The target is V-type proton ATPase subunit E from Bacillota, possibly a single domain of it.

Target sequence: MKGTEKIIAHIRADGDAEAKKIIDAASKQAEEKRAESFKAALSEYEKLMQAGNAECEDILSGSRRIAEMEAKKSVLSVKQEMISAAFDAAREEIVNMPRDKYTQFLARMAAEAAVSGMEEIVLNARDKAEVGKAVCKAANELLSAKGTPGKLTVSEETADISGGVIVRFGGIETNCSIDALIRQRRSGLSTEVAAALFE

Starting nanobody sequence: QVQLQESGGGLVQPGGSLRLSCTASESILSFDALGWYRQISGKERELVARIHTADGRTDYSDSVKGRFTITRDNTKNTVYLQMNSLKRGDTAVYYCNALLPGPFNEISIWGQGTQVTVSS

Structure prediction before any mutation:
């Protein structure tokens, strides 16, 4: 190597050293930018995953509340059906009691509802035919015993009732039907009937 | 003894209107409900409209919904039935009814009835 070759080699080495510095700096910047982009992508991924998980939890929570509400409605529906069946069974038992007992039952209801003692007794068609005269006679005896005129009469009209009696005079009607009794007592007795049926 | 006095019945043409009034002999706030029933010739008496005194809730039969309106005036002890768009099938005797509370029974007070006739 002669003097000119040594000078060329020195100039090339300086150029190579400067090029390496530029390349190393660019590589470092590229690495830093790649790391920064990966960090940003990971952060965005985590945000999307958290938002998705929150949405899933909201959907599940909403579905759970709906399912719980529907289950409560179903339990209440079954309880109401059982309470209705209990009242239906009680109605059937009352209307099918021995005729002498049923006659006394109706007579007591009529006598308790009568005010003037001249009221008209209204029955369903079956009860009118089977026990109507006996009910009226027994009710009048009860009224007379307590000092009220015993002048009740059996109506020619019948009522669409399961059983019991309607007592009317002038413009006043006292509905002592089993159907009316159940209507008046159902809300007050539903809690007691539910307790007896379920514990 | 409580009495109900009805008024406002009469003859009207199809599509016409009538207003029935029912005045009680005492405060209507003492009743559980007041309303109107009708008896079409040859049929059983049926509910037309009822107003509950505690909350003012109204009940109407399906055949009169949208045509009849029940209202009350507590200061006059009166309930009204405004009957619009009357049809021939509305021809009946209309009765005022009041319900009283009873421990073992339902006590109804009825008016004398007022005739409504829809005819041309």
């Amino acid at each position: 190597m002669k003097g000119t070759e040594k000078i060329i080699a020195h100039i090339r080495a300086d150029g190579d050293a400067e090029a390496k510095k530029i390349i190393d700096a660019a590589s470092k910047q590229a690495e830093e930018k790649r790391a920064e982009s990966f960090k940003a992508a990971l952060s965005e991924y985590e945000k999307l995953m958290q938002a998705g998980n929150a949405e899933c939890e909201d959907i599940l929570s909403g579905s759970r509340r709906i399912a719980e509400m529907e289950a409560k409605k179903s339990v209440l529906s079954v309880k109401q059906e059982m309470i209705s069946a209990a009242f239906d069974a009680a109605r059937e038992e009352i209307v099918n009691m021995p005729r002498d007992k049923y006659t006394q039952f109706l007579a007591r209801m009529a006598a308790e509802a009568a005010v003037s003692g001249m009221e008209e007794i209204v029955l369903n068609a079956r009860d009118k035919a089977e026990v109507g005269k006996a009910v009226c006679k027994a009710a009048n005896e009860l009224l007379s015993a307590k000092g009220t005129p015993g002048k009740l009469t059996v109506s020619e009209e019948t009522a669409d009732i399961s059983g019991g009696v309607i007592v009317r005079f002038g413009g006043i009607e006292t509905n002592c039907s089993i159907d009316a009794l159940i209507r008046q007592r159902r809300s007050g007795l539903s809690t007691e009937v539910a307790a007896a049926l379920f514990e | 003894q409580v009495q109900l006095q009805e008024s406002g019945g009469g003859l009207v043409q199809p599509g016409g209107s009538l207003r029935l009034s029912c005045t009680a002999s005492e405060s209507i706030l003492s009743f559980d409900a007041l309303g109107w029933y009708r008896q079409i010739s040859g049929k059983e008496r049926e509910l037309v409209a009822r107003i509950h005194t505690a909350d003012g809730r109204t009940d109407y039969s399906d055949s009169v919904k949208g045509r009849f309106t029940i209202t009350r005036d507590n200061t006059k002890n009166t309930v009204y039935l405004q009957m619009n768009s009357l049809k021939r099938g509305d021809t009946a005797v209309y009765y005022c009814n009041a319900l009283l509370p009873g421990p073992f029974n339902e006590i109804s007070i009825w008016g004398q009835g007022t005739q409504v006739t829809v005819s041309s």

Every structure and every effect on binding described here is predicted by computation, not measured.

## Variant 1: F104H+N105R+S108D

With F104H+N105R+S108D in the binder's CDR3 loop, predicted binding is weaker than for the starting design. Originally, F104 rests against target R185, N105 lies on target T174 and C176, and S108 makes a backbone-to-backbone hydrogen bond with target E173. The variant has no reliable pose. An aspartate beside the acidic E173 could be repelled, but any of the three substitutions may be responsible.

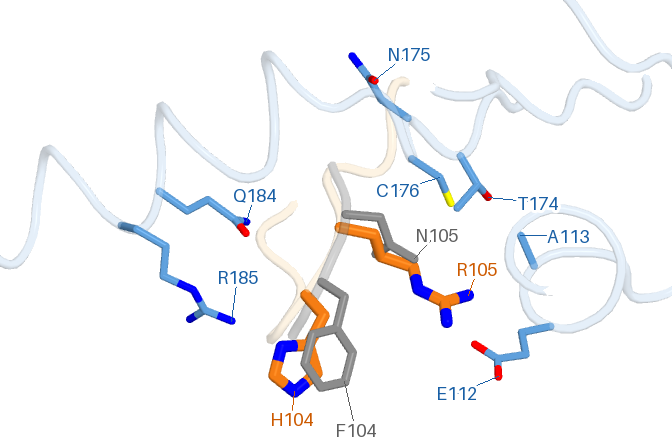
N105R and F104H near target T174, C176, Q184 and R185, with old side chains in gray, new ones in orange and target residues in blue. These views use one predicted model apiece and draw its polar contacts as dashes; the text counts only contacts that most of the models share.

## Variant 2: E106W+S108V+I109H

Predicted binding is much weaker for E106W+S108V+I109H. In the starting design, binder E106 forms a salt bridge with target R183, lies against A180 and Q184, and pairs its backbone with that of N175. Tryptophan removes the charge and adds considerable bulk. That may be why the complex cannot be modelled with confidence, though the other two substitutions could contribute.

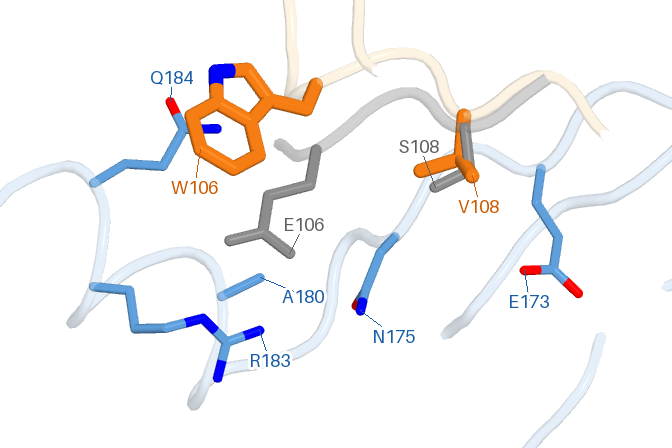
E106W and S108V laid onto the starting pose, beside target E173, N175, A180, R183 and Q184.

## Variant 3: S108E

S108E alone makes predicted binding much weaker. Binder S108 bonds to target E173 through its backbone, which glutamate could in principle also do, yet no dependable pose emerges. A plausible reason is repulsion between the two acidic side chains. Even where a contact uses only the backbone, the side chain has to suit its neighbours.

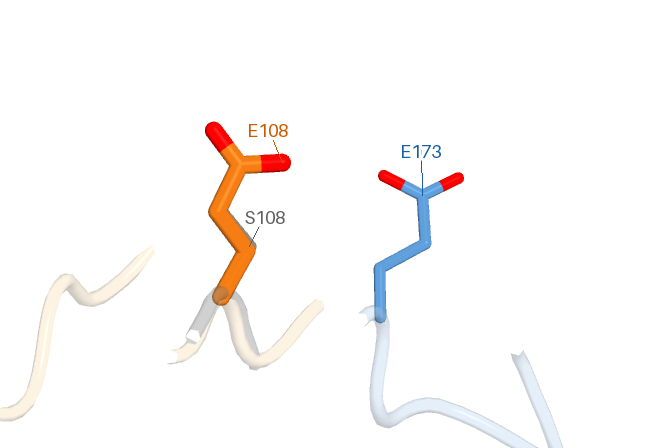
S108E overlaid on the starting pose, next to target E173.

## Variant 4: E106L

For E106L, predicted binding is weaker. Leucine could offer a nonpolar surface to target A180, but it cannot replace the glutamate's salt bridge to target R183. The variant's placement is uncertain, so blaming the lost charge is an inference.

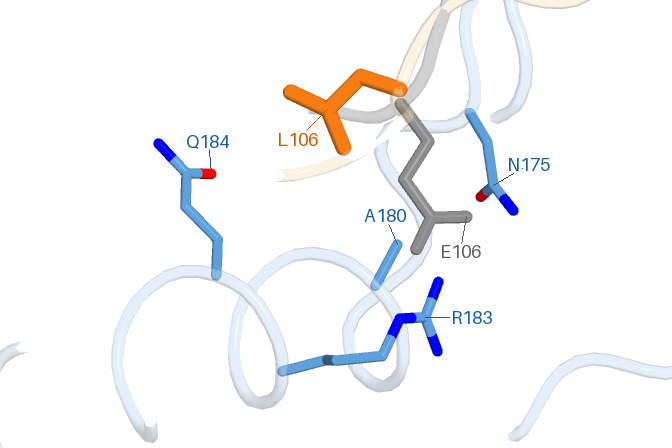
E106L among target N175, A180, R183 and Q184.

## Variant 5: F104Y+E106V+S108N

The combination F104Y+E106V+S108N gives much weaker predicted binding. Tyrosine keeps the aromatic ring that meets target R185, and asparagine keeps binder position 108 neutral and polar. Valine is the sharpest chemical departure, being short, branched and unable to pair with target R183. It is the natural suspect, but there is no trustworthy pose to check this against.

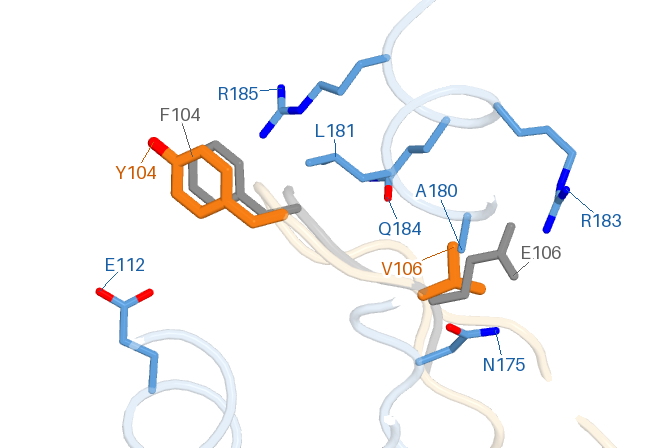
E106V and F104Y with target N175, A180, L181, R183, Q184 and R185.

## Variant 6: F104R+N105L+E106L

Predicted binding is also much weaker with F104R+N105L+E106L, so the starting design remains the current lead. The binder loses the acid that pairs with target R183 and gains a positive charge where F104 meets target R185. Both seem ill suited to this arginine-bearing helix, although the new contacts cannot be established and N105L may matter too.

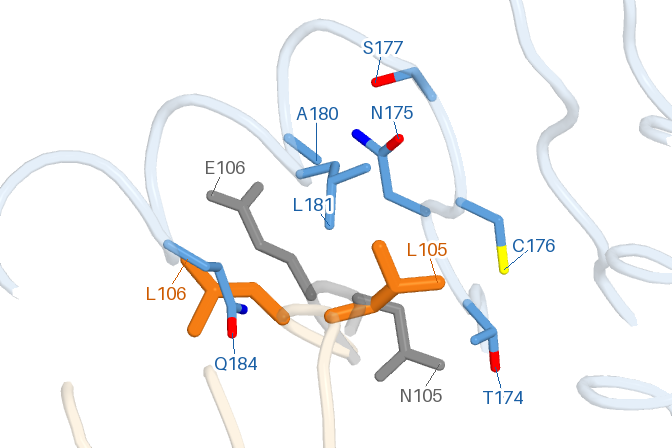
E106L and N105L placed on the starting pose, near target T174, N175, C176, A180 and Q184.

## Variant 7: P101A+F104H+S108N

With P101A+F104H+S108N, predicted binding is much stronger, and this variant becomes the current lead. Binder A101 grazes target Q184, whereas the proline had no steady contact. H104 settles against target L181, in place of the phenylalanine's contact with R185. N108 keeps the backbone bond to target E173.

Neighbouring contacts shift as well. Binder E106 gains a hydrogen bond to target Q184, binder N105 loses its backbone bond to that residue, and binder I109 now sits against target I172. Removing a proline may let the loop fit more closely, but no single substitution can take the credit. F104H and S108N each appeared in an earlier losing combination, which shows how little a group's result says about each member.

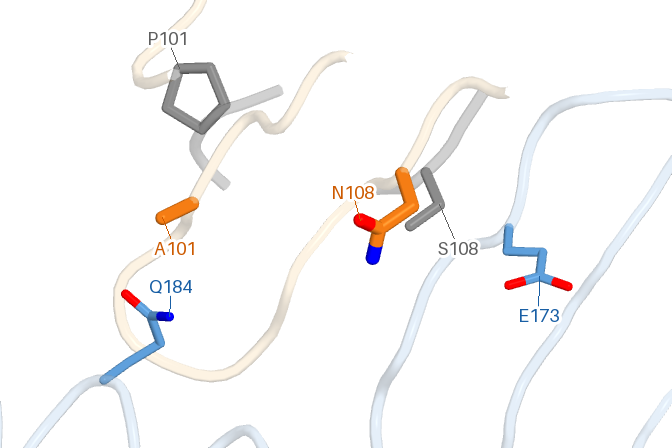
S108N and P101A with target E173 and Q184.

## Variant 8: L29S

L29S leaves predicted binding about the same and is not carried forward. This position is in the binder's CDR1, and neither leucine nor serine makes steady contact with the target, which probably explains the indifference.

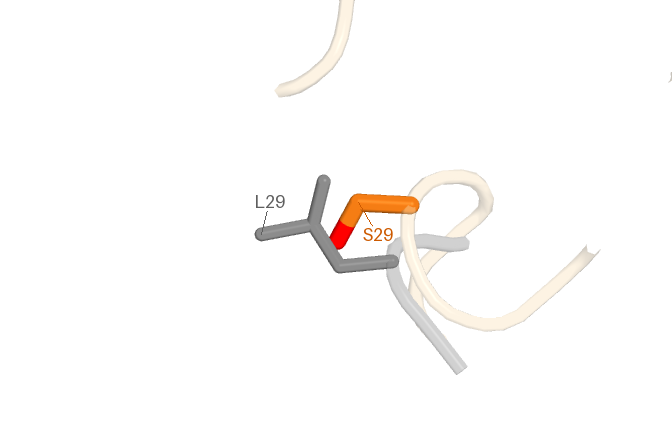
L29S, with no target residue close enough to be drawn.

## Variant 9: A101Q+G102I+H104I

Against the current lead, predicted binding is much weaker for A101Q+G102I+H104I. Binder A101 and G102 only brush target Q184, while H104 rests on target L181. Larger residues may crowd this part of the loop, and replacing glycine restricts the shapes its backbone can take. Without a reliable pose, both explanations remain tentative.

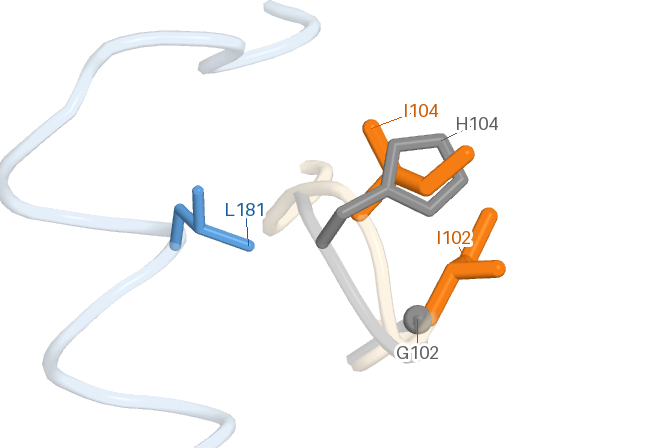
H104I and G102I laid onto the current lead's pose, near target L181.

## Variant 10: L99F

L99F makes predicted binding stronger and joins the current lead. The leucine at this CDR3 position has no steady target contact, while phenylalanine just reaches target Q184. Elsewhere, binder W110 loses a hydrogen bond to target E173. These contacts do not really explain the gain, though the larger ring might help support the loop's shape.

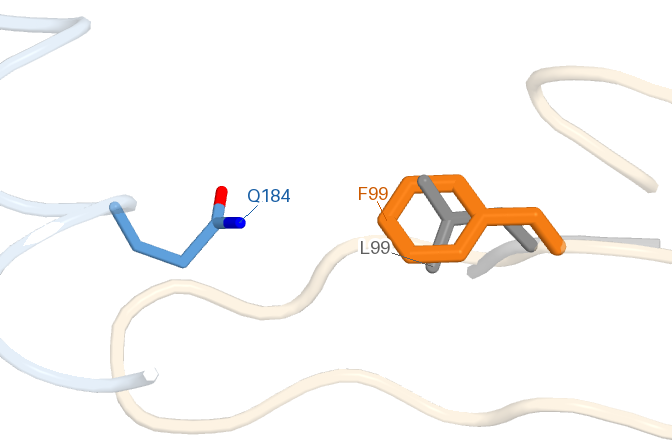
L99F beside target Q184.

## Variant 11: E106T

Predicted binding becomes much weaker with E106T. Threonine keeps the backbone bond to target N175 but loses the salt bridge to R183, the hydrogen bond to Q184 and the packing against A180 and Q184. Binder H104 also loses its hold on target L181. Backbone pairing thus appears insufficient here without the reach and charge of glutamate.

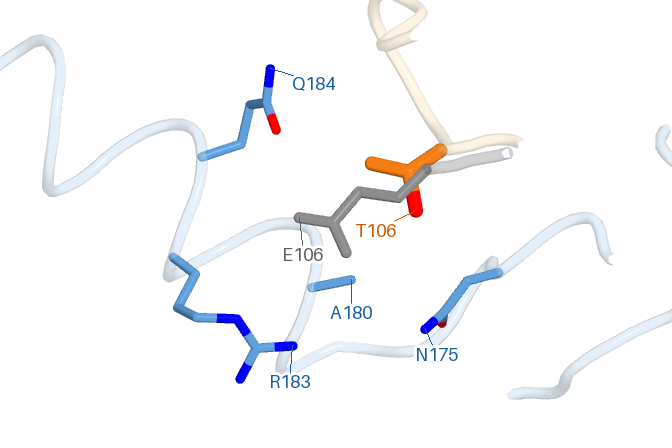
E106T with target N175, A180, R183 and Q184.

## Variant 12: F99V+P103N+I109L

F99V+P103N+I109L yields much weaker predicted binding. Binder V99 gives up the light contact with target Q184, and L109 only skims target G171 and I172, where isoleucine fitted against I172. N103, like the proline, lies loosely near target L181, Q184 and R185.

Binder E106 also stops packing against target Q184, while binder W110 regains its hydrogen bond to target E173. Looser packing seems to outweigh the recovered bond, although the substitutions cannot be judged separately.

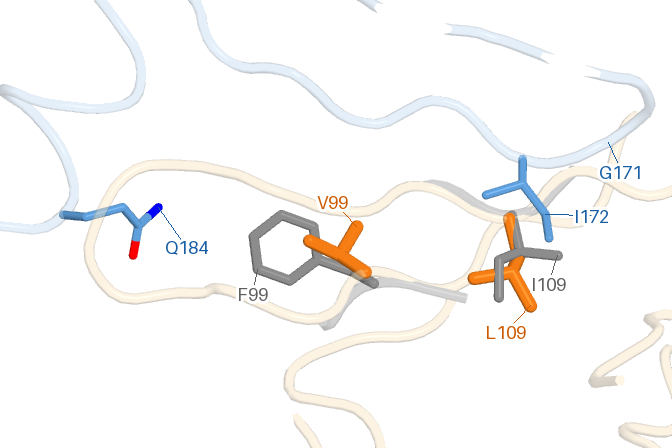
I109L and F99V with target G171, I172 and Q184.

## Variant 13: I109S

With I109S, predicted binding is much weaker. In the current lead, binder I109 makes a hydrophobic contact with target I172. Small, polar serine is a poor replacement for that surface, and the variant cannot be placed with confidence. Isoleucine's preference for an extended backbone may also help its neighbours pair with the target strand.

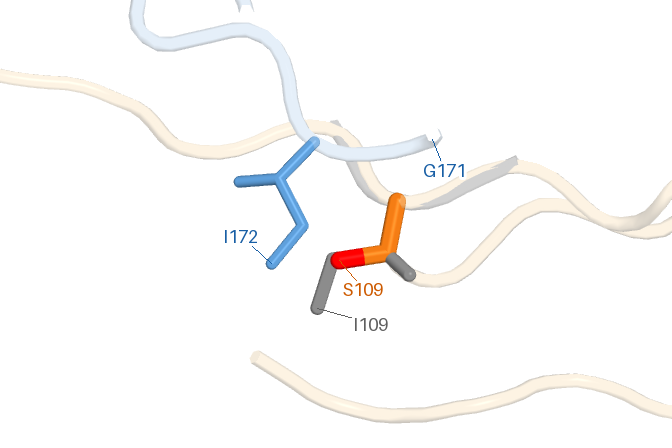
I109S overlaid on the current lead's pose, beside target G171 and I172.

## Variant 14: E106L

E106L, now made in the current lead, gives much weaker predicted binding, a larger drop than it caused in the starting design. Again no dependable pose is found. The glutamate now has a hydrogen bond to target Q184 as well as its salt bridge to R183, so there may be more to lose.

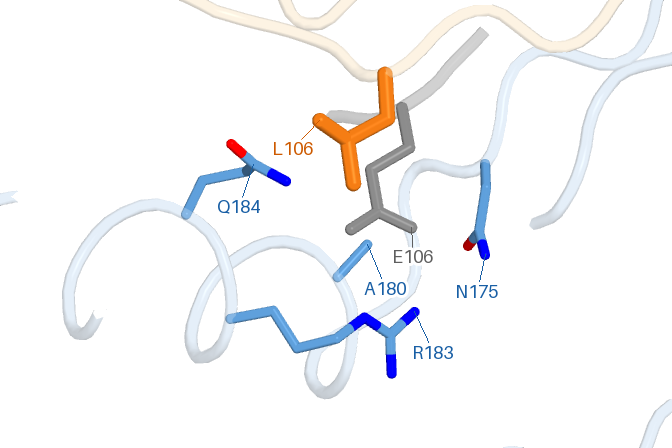
E106L placed on the current lead's pose, among target N175, A180, R183 and Q184.

## Variant 15: H104N

Predicted binding is essentially unchanged by H104N, and the current lead keeps histidine. Asparagine preserves the contact with target L181 and adds a hydrogen bond to target R185. The extra bond brings no clear benefit, perhaps because both partners must give up bonds to water to form it.

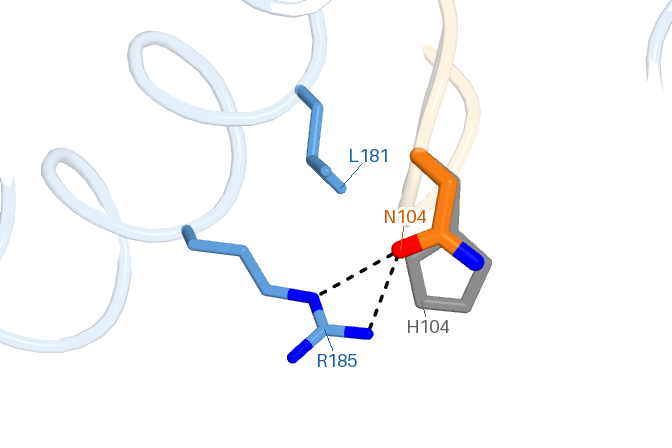
H104N with target L181 and R185.

## Variant 16: G102E+E106V+N108F

For G102E+E106V+N108F, predicted binding is much weaker. The binder loses a flexible glycine near target Q184, loses the glutamate that pairs with target R183, and gains a bulky ring beside target E173. Its pose is unresolved, so the causes cannot be separated, but a new acid at position 102 does not rescue this combination.

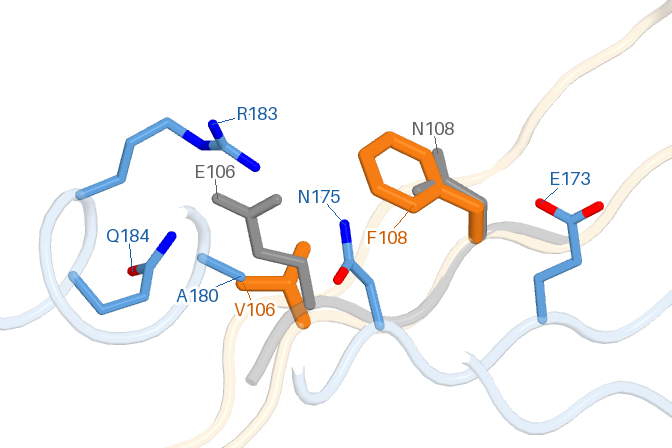
E106V and N108F laid onto the current lead's pose, near target E173, N175, A180, R183 and Q184.

## Variant 17: P103I+N105R+E106D

P103I+N105R+E106D makes predicted binding much weaker. Aspartate keeps the charge of binder E106 but may be too short to reach target R183 and Q184 in the same way. Arginine may fit poorly where N105 lies against target T174 and C176, and losing P103 could reshape the loop. No reliable pose is available to distinguish these possibilities.

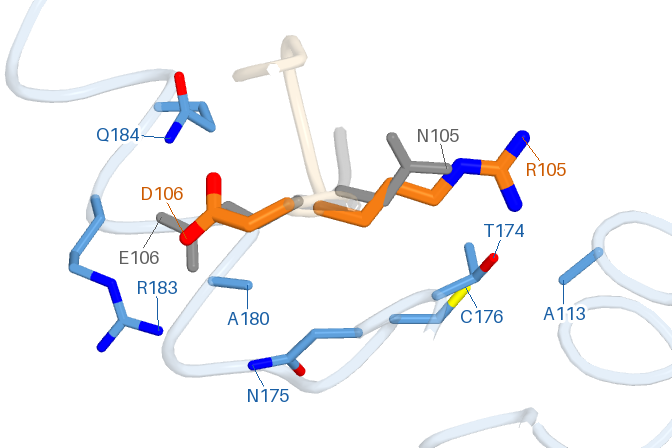
E106D and N105R overlaid on the current lead's pose, with target T174, N175, C176, A180, R183 and Q184.

## The final design and what the target wants

The best design overall is variant 10, which carries L99F+P101A+F104H+S108N. Its predicted binding is much stronger than that of the starting nanobody, and its interface is modelled with confidence.

Final sequence: QVQLQESGGGLVQPGGSLRLSCTASESILSFDALGWYRQISGKERELVARIHTADGRTDYSDSVKGRFTITRDNTKNTVYLQMNSLKRGDTAVYYCNAFLAGPHNEINIWGQGTQVTVSS

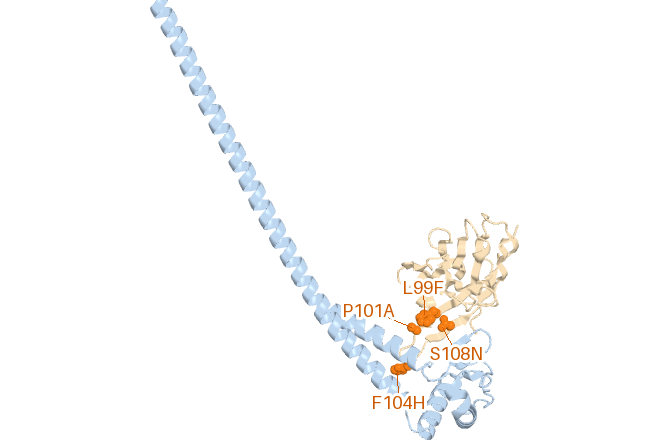
The whole final complex, with the target in pale blue, the binder in pale orange and the side chains that differ from the start as orange spheres.

The predictions favor a binder that runs alongside the target's strand, with backbone hydrogen bonds from binder E106, N108 and framework residue W110 to target N175, E173 and G171, respectively. Packing reinforces this pairing: binder N105 meets target T174 and C176, I107 meets target T174, I109 meets target I172, and W110 meets target E173.

The clearest side-chain preferences are glutamate at binder position 106, long and charged enough to engage R183 and Q184 on the target helix, and hydrophobic isoleucine at 109. Position 108 accommodates neutral, polar serine or asparagine. At 104, histidine and asparagine do about equally well against target L181. Phenylalanine is favored over leucine at 99, and the best design has small residues at 101 and 102, though the evidence for those two comes only from combined substitutions.

The changes to avoid, on these predictions, are replacing binder E106, putting glutamate at 108 beside target E173, and trading I109 for a small polar residue.